The target is a SpoVG family protein from Candidatus Saccharibacteria: MTVSEVNITPVKPTDGLVAFANCVIDGQLYVGSLGVHQLLNGTGYRITYPTKRIGSRQLNYFHPVTKEAGKLIEQAVVAKCIELFERSDEQYDRHSKTTHTRT

The starting design is a 76-residue minibinder: SELERALEKILDMALEYYGGMSPEGQRALEEALAELIRRDPEEARRFFRNNLRGMAPAKRLASAVVIDKAYKILAQ

Backbone model:
Amino acid sequence: MTVSEVNITPVKPTDGLVAFANCVIDGQLYVGSLGVHQLLNGTGYRITYPTKRIGSRQLNYFHPVTKEAGKLIEQAVVAKCIELFERSDEQYDRHSKTTHTRT
Amino acid sequence: SELERALEKILDMALEYYGGMSPEGQRALEEALAELIRRDPEEARRFFRNNLRGMAPAKRLASAVVIDKAYKILAQ
Repeated sequence: MTVSEVNITPVKPTDGLVAFANCVIDGQLYVGSLGVHQLLNGTGYRITYPTKRIGSRQLNYFHPVTKEAGKLIEQAVVAKCIELFERSDEQYDRHSKTTHTRT
Repeated sequence: SELERALEKILDMALEYYGGMSPEGQRALEEALAELIRRDPEEARRFFRNNLRGMAPAKRLASAVVIDKAYKILAQ
């Protein structure tokens, strides 16, 4: 399974939720509304999958059915966050033209 | 400086408001940051270098996203 086209949309923090993510699975299936939660230690993230309330239950619209699939999605989202931090750190060392050619 | 205050304000808005904005509002914030960067690219780079790593994690993430989009606008 491949995870690509990861996009991060930050939100005002609420109960650890700091962003939503979306991505493409195997180049074919768009999945969105992944909750990105900051861990209490401040160094990691956890991913939640979108839910619908039906009565007293919260039911997932979709979710990974294997630990491997869930880990790959989490790793892809975390890798995008790291990429964004690294780009921000590198901006003071580079021309805008160089930055343009690396997206 | 006036540029530093403007940059701080935009990044505060990124944390507080960006995720709740319409697509048009998000673009407006991104373009505003791009314009501030364009006015003094060296000072903007120094500001980010000096301030991003010290931000709370949620603000750092929101800032990194909007900064990335602003530089993409400048590269067009």

The site has two parts. A target strand and loop, from Ile8 to Pro13, meet the binder's first and fourth helices, while a mostly helical target stretch, from Cys81 to Tyr92, meets its third and fourth. All complexes here are computed models, and the outcomes are predictions drawn from them, not measurements.

Each mutant is made from the working design, meaning the best one so far. Changed residues always belong to the binder, and the partners they touch belong to the target.

## Mutant 1

Arginine 49, which rests on target Tyr92, goes to isoleucine, and tyrosine 71, on Gln91, goes to methionine. The modelled interaction gets weaker. Both replacements keep the same partners, so the contacts don't explain the loss.

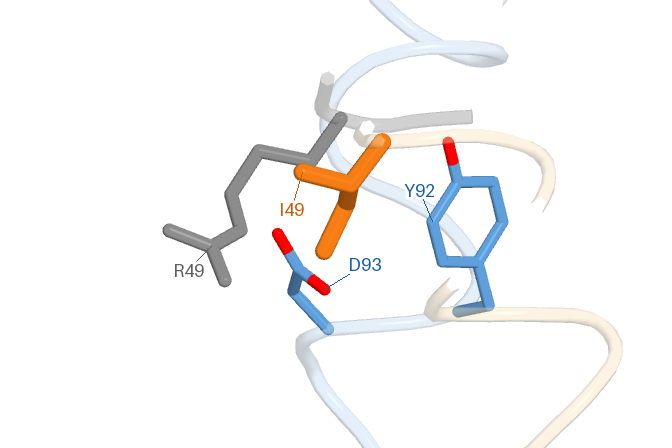
Arginine 49 to isoleucine near target Tyr92 and Asp93, with the old side chain gray, the new one orange and the target blue. Throughout, dashed lines are the polar contacts of just the one model drawn; the text follows the consensus of the predictions, so the two can differ.

## Mutant 2

The changes are arginine 60 to tryptophan and leucine 61 to histidine. Arg60 touches target Phe85 and forms a salt bridge with Asp89, while Leu61 sits against Ile8, Cys81 and Phe85. The pair is predicted to be very damaging, and no reliable binding pose emerges. Polar histidine may suit that hydrophobic patch poorly.

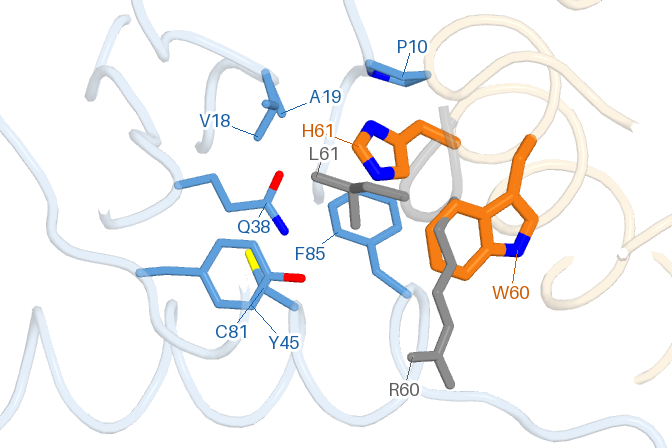
Leucine 61 to histidine and arginine 60 to tryptophan, with target Tyr45, Cys81 and Phe85.

## Mutant 3

Leucine 61 goes to phenylalanine in the same patch, and proline 57, against target Gln38, to alanine. This is predicted to destabilize the complex severely, leaving the binder's placement uncertain. The ring may be too bulky.

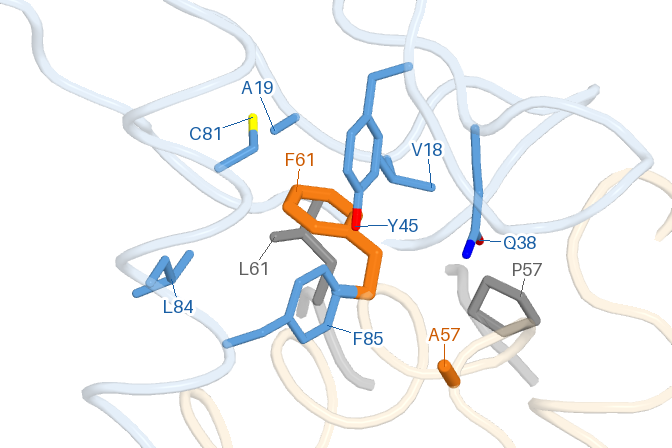
Leucine 61 to phenylalanine and proline 57 to alanine, with target Gln38, Cys81 and Phe85.

## Mutant 4

Glycine 20, which has no consistent partner, changes to serine, and glutamine 26, which grazes target Thr9, to arginine. The modelled interaction gets stronger, and both changes enter the working design. Neither adds a contact, though binder Arg45 now reaches target His95. Any benefit is probably indirect, perhaps from a less flexible first helix.

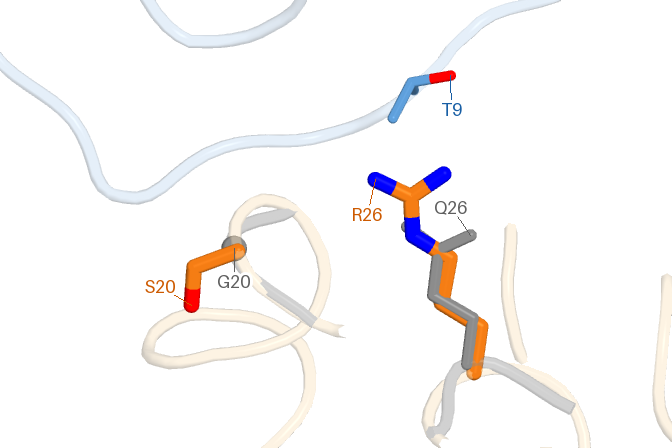
Glutamine 26 to arginine and glycine 20 to serine, with target Thr9.

## Mutant 5

This combines arginine 45 to asparagine, proline 57 to arginine and leucine 61 to isoleucine. Arg45 lies along target Tyr92, His95 and Ser96, hydrogen bonding to the His95 backbone; Pro57 brushes Gln38, and Leu61 occupies its hydrophobic patch. Predicted binding is much weaker, with no dependable pose. Lost reach at 45 or a branched isoleucine in the helix could contribute.

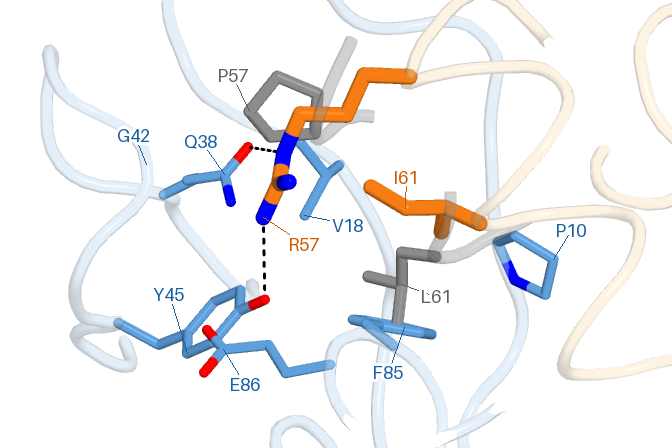
Leucine 61 to isoleucine and proline 57 to arginine, with target Gln38, Tyr45 and Phe85.

## Mutant 6

Glutamate 16, salt-bridged to target Lys12, goes to threonine, and tyrosine 18, on Thr9 and Pro10, to tryptophan. The modelled interaction weakens sharply, and the binder cannot be placed with confidence. Losing the charge pair is one plausible cause.

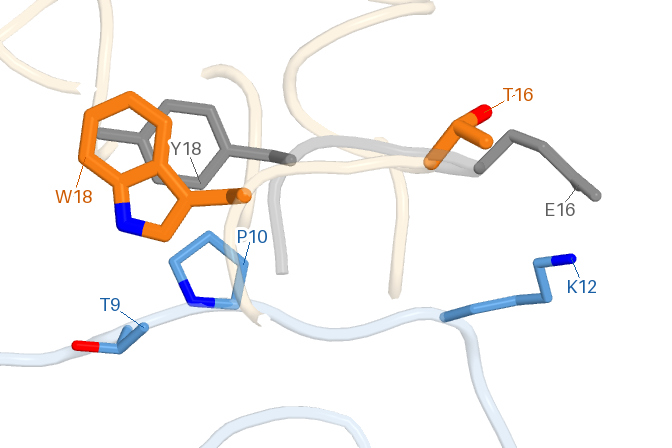
Tyrosine 18 to tryptophan and glutamate 16 to threonine, with target Thr9, Pro10 and Lys12.

## Mutant 7

Leucine 15, on target Pro13, changes to glutamine, and valine 65, on Ile8 and Pro10, to phenylalanine. Together they are predicted to be highly damaging. Both keep their partners, and Gln15 adds a backbone hydrogen bond with Lys12, but binder Leu61 loses target Ile8 and binder Ala64 loses target Leu84. The larger ring may prop the fourth helix away.

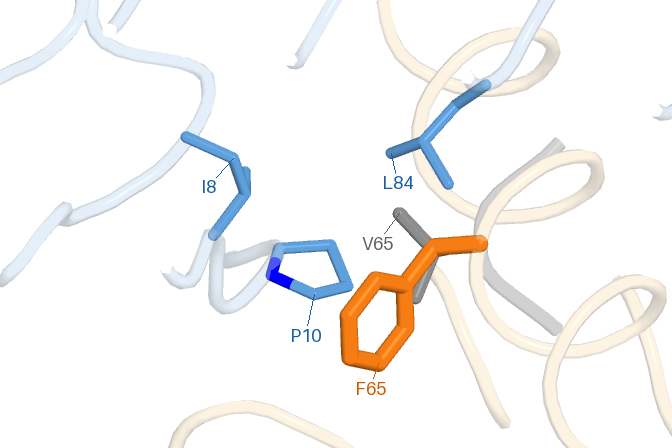
Valine 65 to phenylalanine, with target Ile8, Pro10 and Leu84.

## Mutant 8

Arginine 45 goes to glutamine, alanine 62 to proline and aspartate 68 to leucine. Arg45 lies along target Tyr92, His95 and Ser96, Ala62 touches Pro10, and Asp68 touches Leu84 and pairs with Arg87. The set is predicted to destabilize the complex. The binder sits differently, with Gln45 on target Val11, Pro62 grazing Tyr92, and Leu68 on Pro10, Leu84 and Phe85. A proline inside the helix and the lost salt bridge may drive the rearrangement.

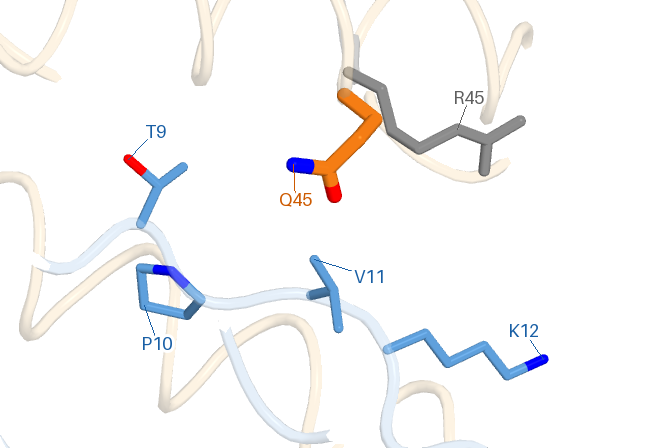
Arginine 45 to glutamine near target Val11, with the old binder laid onto the new pose.

## Mutant 9

Aspartate 68 to leucine, beside target Leu84 and Arg87, now comes with tyrosine 18 to phenylalanine, at Thr9 and Pro10, and arginine 45 to lysine, at Tyr92 and His95. The modelled interaction gets far weaker. No trustworthy pose is available, but the missing bridge to Arg87 is again a suspect.

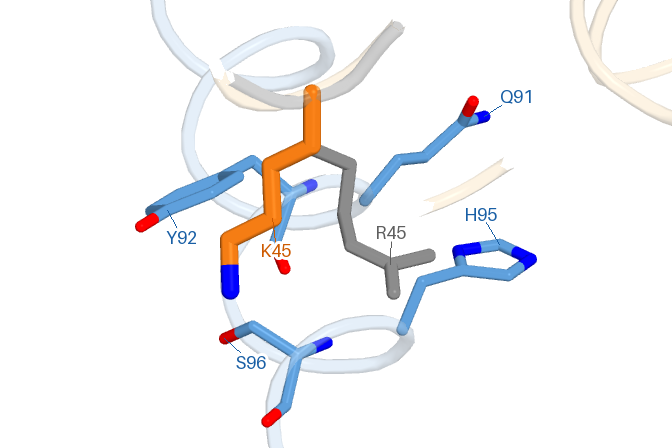
Arginine 45 to lysine near target Tyr92 and His95, with the mutant laid onto the earlier pose.

## Mutant 10

Arginine 60, on target Phe85, changes to tyrosine, and isoleucine 67, just reaching Ser88, to valine. A large destabilization is predicted. Tyr60 keeps Phe85 and Val67 meets Tyr92, but binder Leu61 loses target Ile8 and Cys81, and binder Arg49 loses Tyr92. A rigid ring at 60 may disturb the neighboring packing.

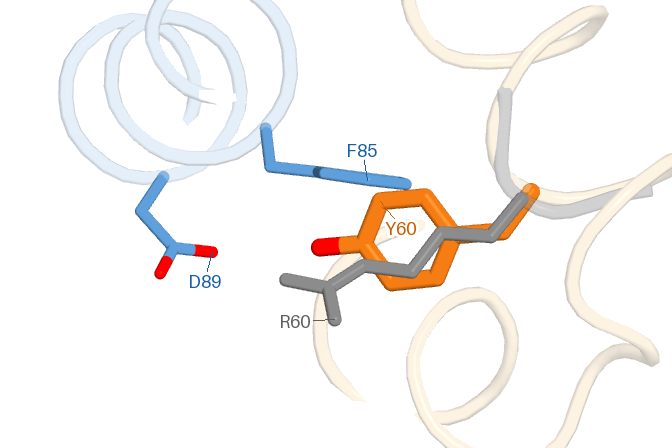
Arginine 60 to tyrosine, with target Phe85 and Asp89.

## Mutant 11

Lysine 9, without a regular partner, goes to arginine, and arginine 45, along target Tyr92, His95 and Ser96, to glutamate. This is predicted to be tolerated without gain, so the working design stays. Glu45 keeps only Tyr92. Binder Arg60 gains bonds to target Asp89 and the Phe85 backbone, perhaps offsetting packing lost by binder Leu61 and Ala64. Position 45 apparently need not be positive.

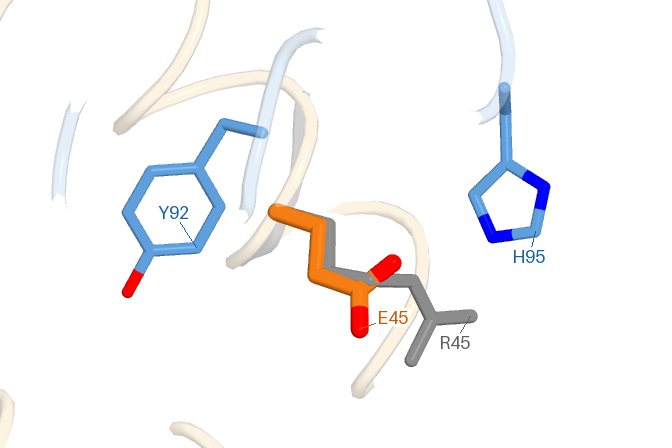
Arginine 45 to glutamate near target Tyr92 and His95, with the old binder laid onto the new pose.

## Mutant 12

Arginine 49, on target Tyr92, changes to glutamine, and arginine 60, on Phe85, to asparagine. The computed interaction is much weaker and its geometry unresolved. Removing two positive charges near target Asp89 and Asp93 may be costly.

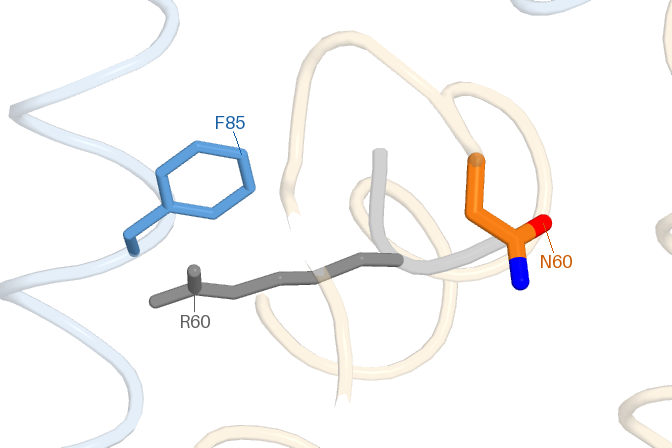
Arginine 60 to asparagine near target Phe85, with the mutant laid onto the earlier pose.

## Mutant 13

Valine 65, against target Ile8 and Pro10, goes to phenylalanine, and tyrosine 71, against Gln91 and His95, to leucine. The combination is predicted to be severely damaging and yields no convincing pose. Crowding at 65 or losing the ring at 71 could be responsible.

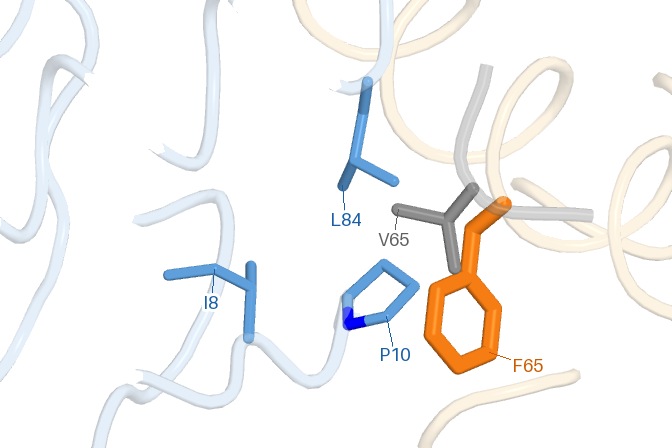
Valine 65 to phenylalanine beside target Ile8, Pro10 and Leu84.

## Mutant 14

Valine 65 to phenylalanine, at target Ile8 and Pro10, is paired with isoleucine 73 to lysine, which starts without a lasting contact. The modelled interaction weakens greatly, and the pose is uncertain. With different companions giving the same result, phenylalanine at 65 is the likely problem, though it is not tested alone.

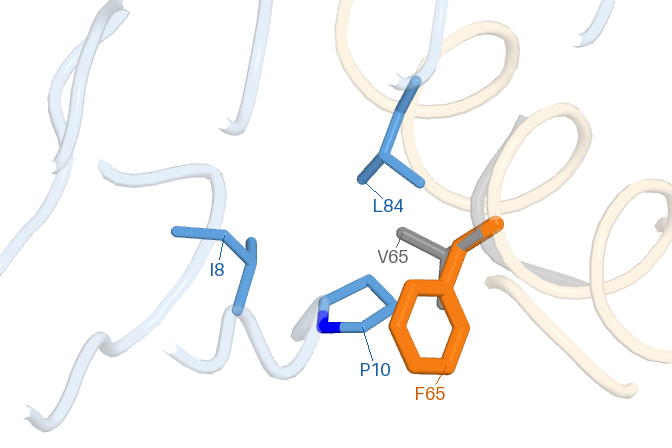
Target Ile8, Pro10 and Leu84 around the change of valine 65 to phenylalanine.

## Mutant 15

Alanine 62, on target Pro10, goes to serine, and lysine 72, close to Arg87, to glutamate. These are predicted to stabilize the complex, and both are carried forward. Ser62 keeps Pro10 and Glu72 has no fixed partner, so relief of charge repulsion is a plausible reason. Elsewhere, binder Arg49 trades target Tyr92 for a salt bridge with Asp93, and binder Pro57 and Arg60 gain contacts with target Phe85. Binder Arg45 and Leu61 let go of His95 and Ile8, respectively.

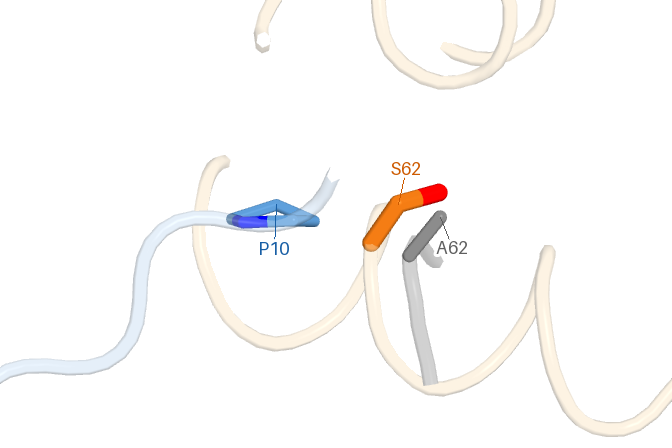
Alanine 62 to serine, with target Pro10.

## Mutant 16

Tyrosine 71, now on target Tyr92, changes to arginine, and the unpartnered glutamate 72 returns to lysine. Predicted binding gets far weaker. The binder shifts, Arg71 hydrogen bonds to the target Arg87 backbone, and the bridge to Asp93 disappears. Lys72 lies near target Lys80 and Arg87, which fits the repulsion idea.

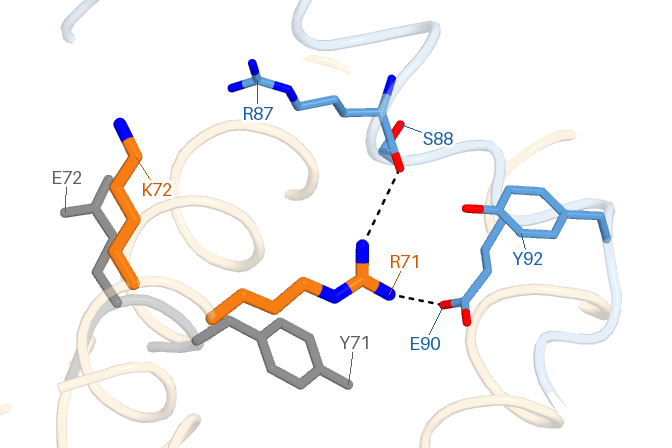
Tyrosine 71 to arginine and glutamate 72 to lysine, with target Arg87 and Tyr92.

## Mutant 17

Glutamate 16 goes to arginine, arginine 60 to glutamine and isoleucine 67 to leucine; their target partners are Lys12, Phe85 and Tyr92, respectively. This is predicted to destabilize the complex strongly. Leu67 keeps its partner, but Arg16 only skims Lys12, and Gln60 touches Phe85 without the backbone hydrogen bond. Replacing a salt bridge with like charges probably contributes.

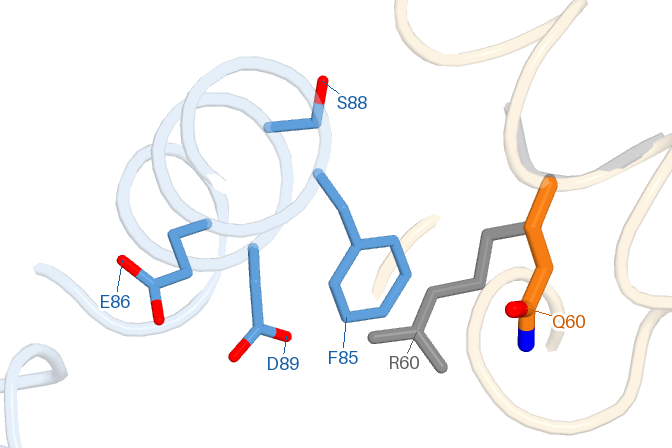
Arginine 60 to glutamine, with target Phe85 and Asp89.

## Mutant 18

Glutamate 16, paired with target Lys12, changes to asparagine, and proline 57, on Phe85, to serine. The modelled interaction gets much weaker, with no well-defined pose. Asparagine cannot form the salt bridge, and serine may pack less well than the proline ring.

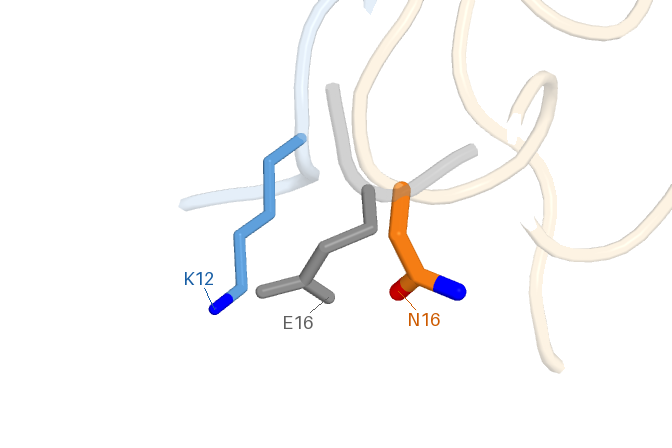
Glutamate 16 to asparagine near target Lys12, with the mutant laid onto the earlier pose.

## Mutant 19

Leucine 15, on target Pro13, and tyrosine 71, on Tyr92, both go to phenylalanine, while arginine 49, bridged to Asp93, goes to lysine. The trio is predicted to be advantageous and joins the working design. Phe15 covers target Lys12 and Pro13, Phe71 meets Tyr92 and Ser96, and Lys49 moves to Asp89. Broader aromatic packing on both parts of the site may outweigh the lost salt bridge, though no single change can be credited.

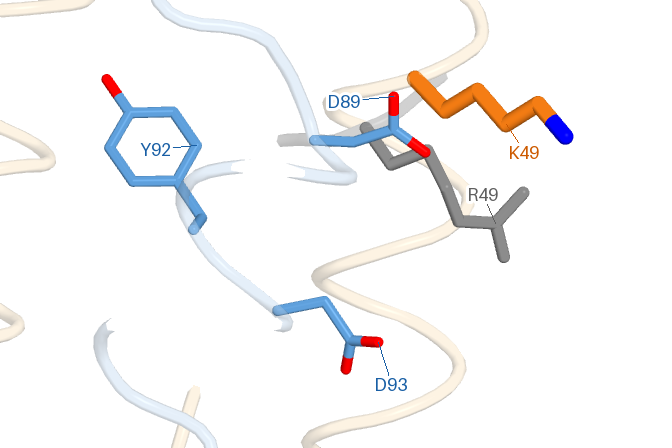
Arginine 49 to lysine, with target Asp89, Tyr92 and Asp93.

## The resulting design

Mutant 19, which also carries the changes from mutants 4 and 15, is the best overall and is predicted to bind far more strongly than the start: SELERALEKILDMAFEYYGSMSPEGRRALEEALAELIRRDPEEARRFFKNNLRGMAPAKRLSSAVVIDKAFEILAQ

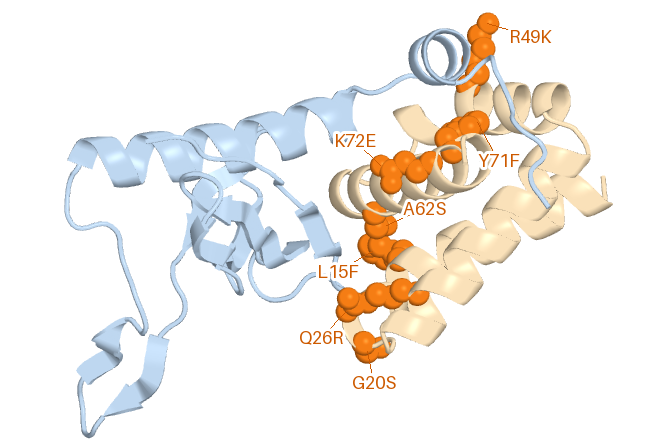
The final complex, with the target pale blue, the binder pale orange and side chains that differ from the start as orange spheres.

## What this target wants

Because the changes come in groups, preferences at single positions are inferences. Along the target's strand and loop, the predictions favor an acidic residue at binder position 16 for target Lys12, with rings at 15 and 18 against target Pro13 and Pro10. Binder Gly19 supplies a backbone hydrogen bond to Pro10.

On the binder's fourth helix, they favor Pro57 and Arg60 against target Phe85, leucine at 61 by target Tyr45 and Cys81, and compact side chains at 62 and 65 over Pro10. Further along, they favor Asp68 paired with target Arg87, glutamate over lysine at 72, and an aromatic ring at 71 for target Tyr92. On the third helix, a basic residue at 49 appears to suit the target's aspartates, while 45 seems more forgiving.

The predictions argue against bulk at binder position 65, proline at 62, replacing Arg60 or Leu61, and giving up the salt bridges to target Lys12 and Arg87.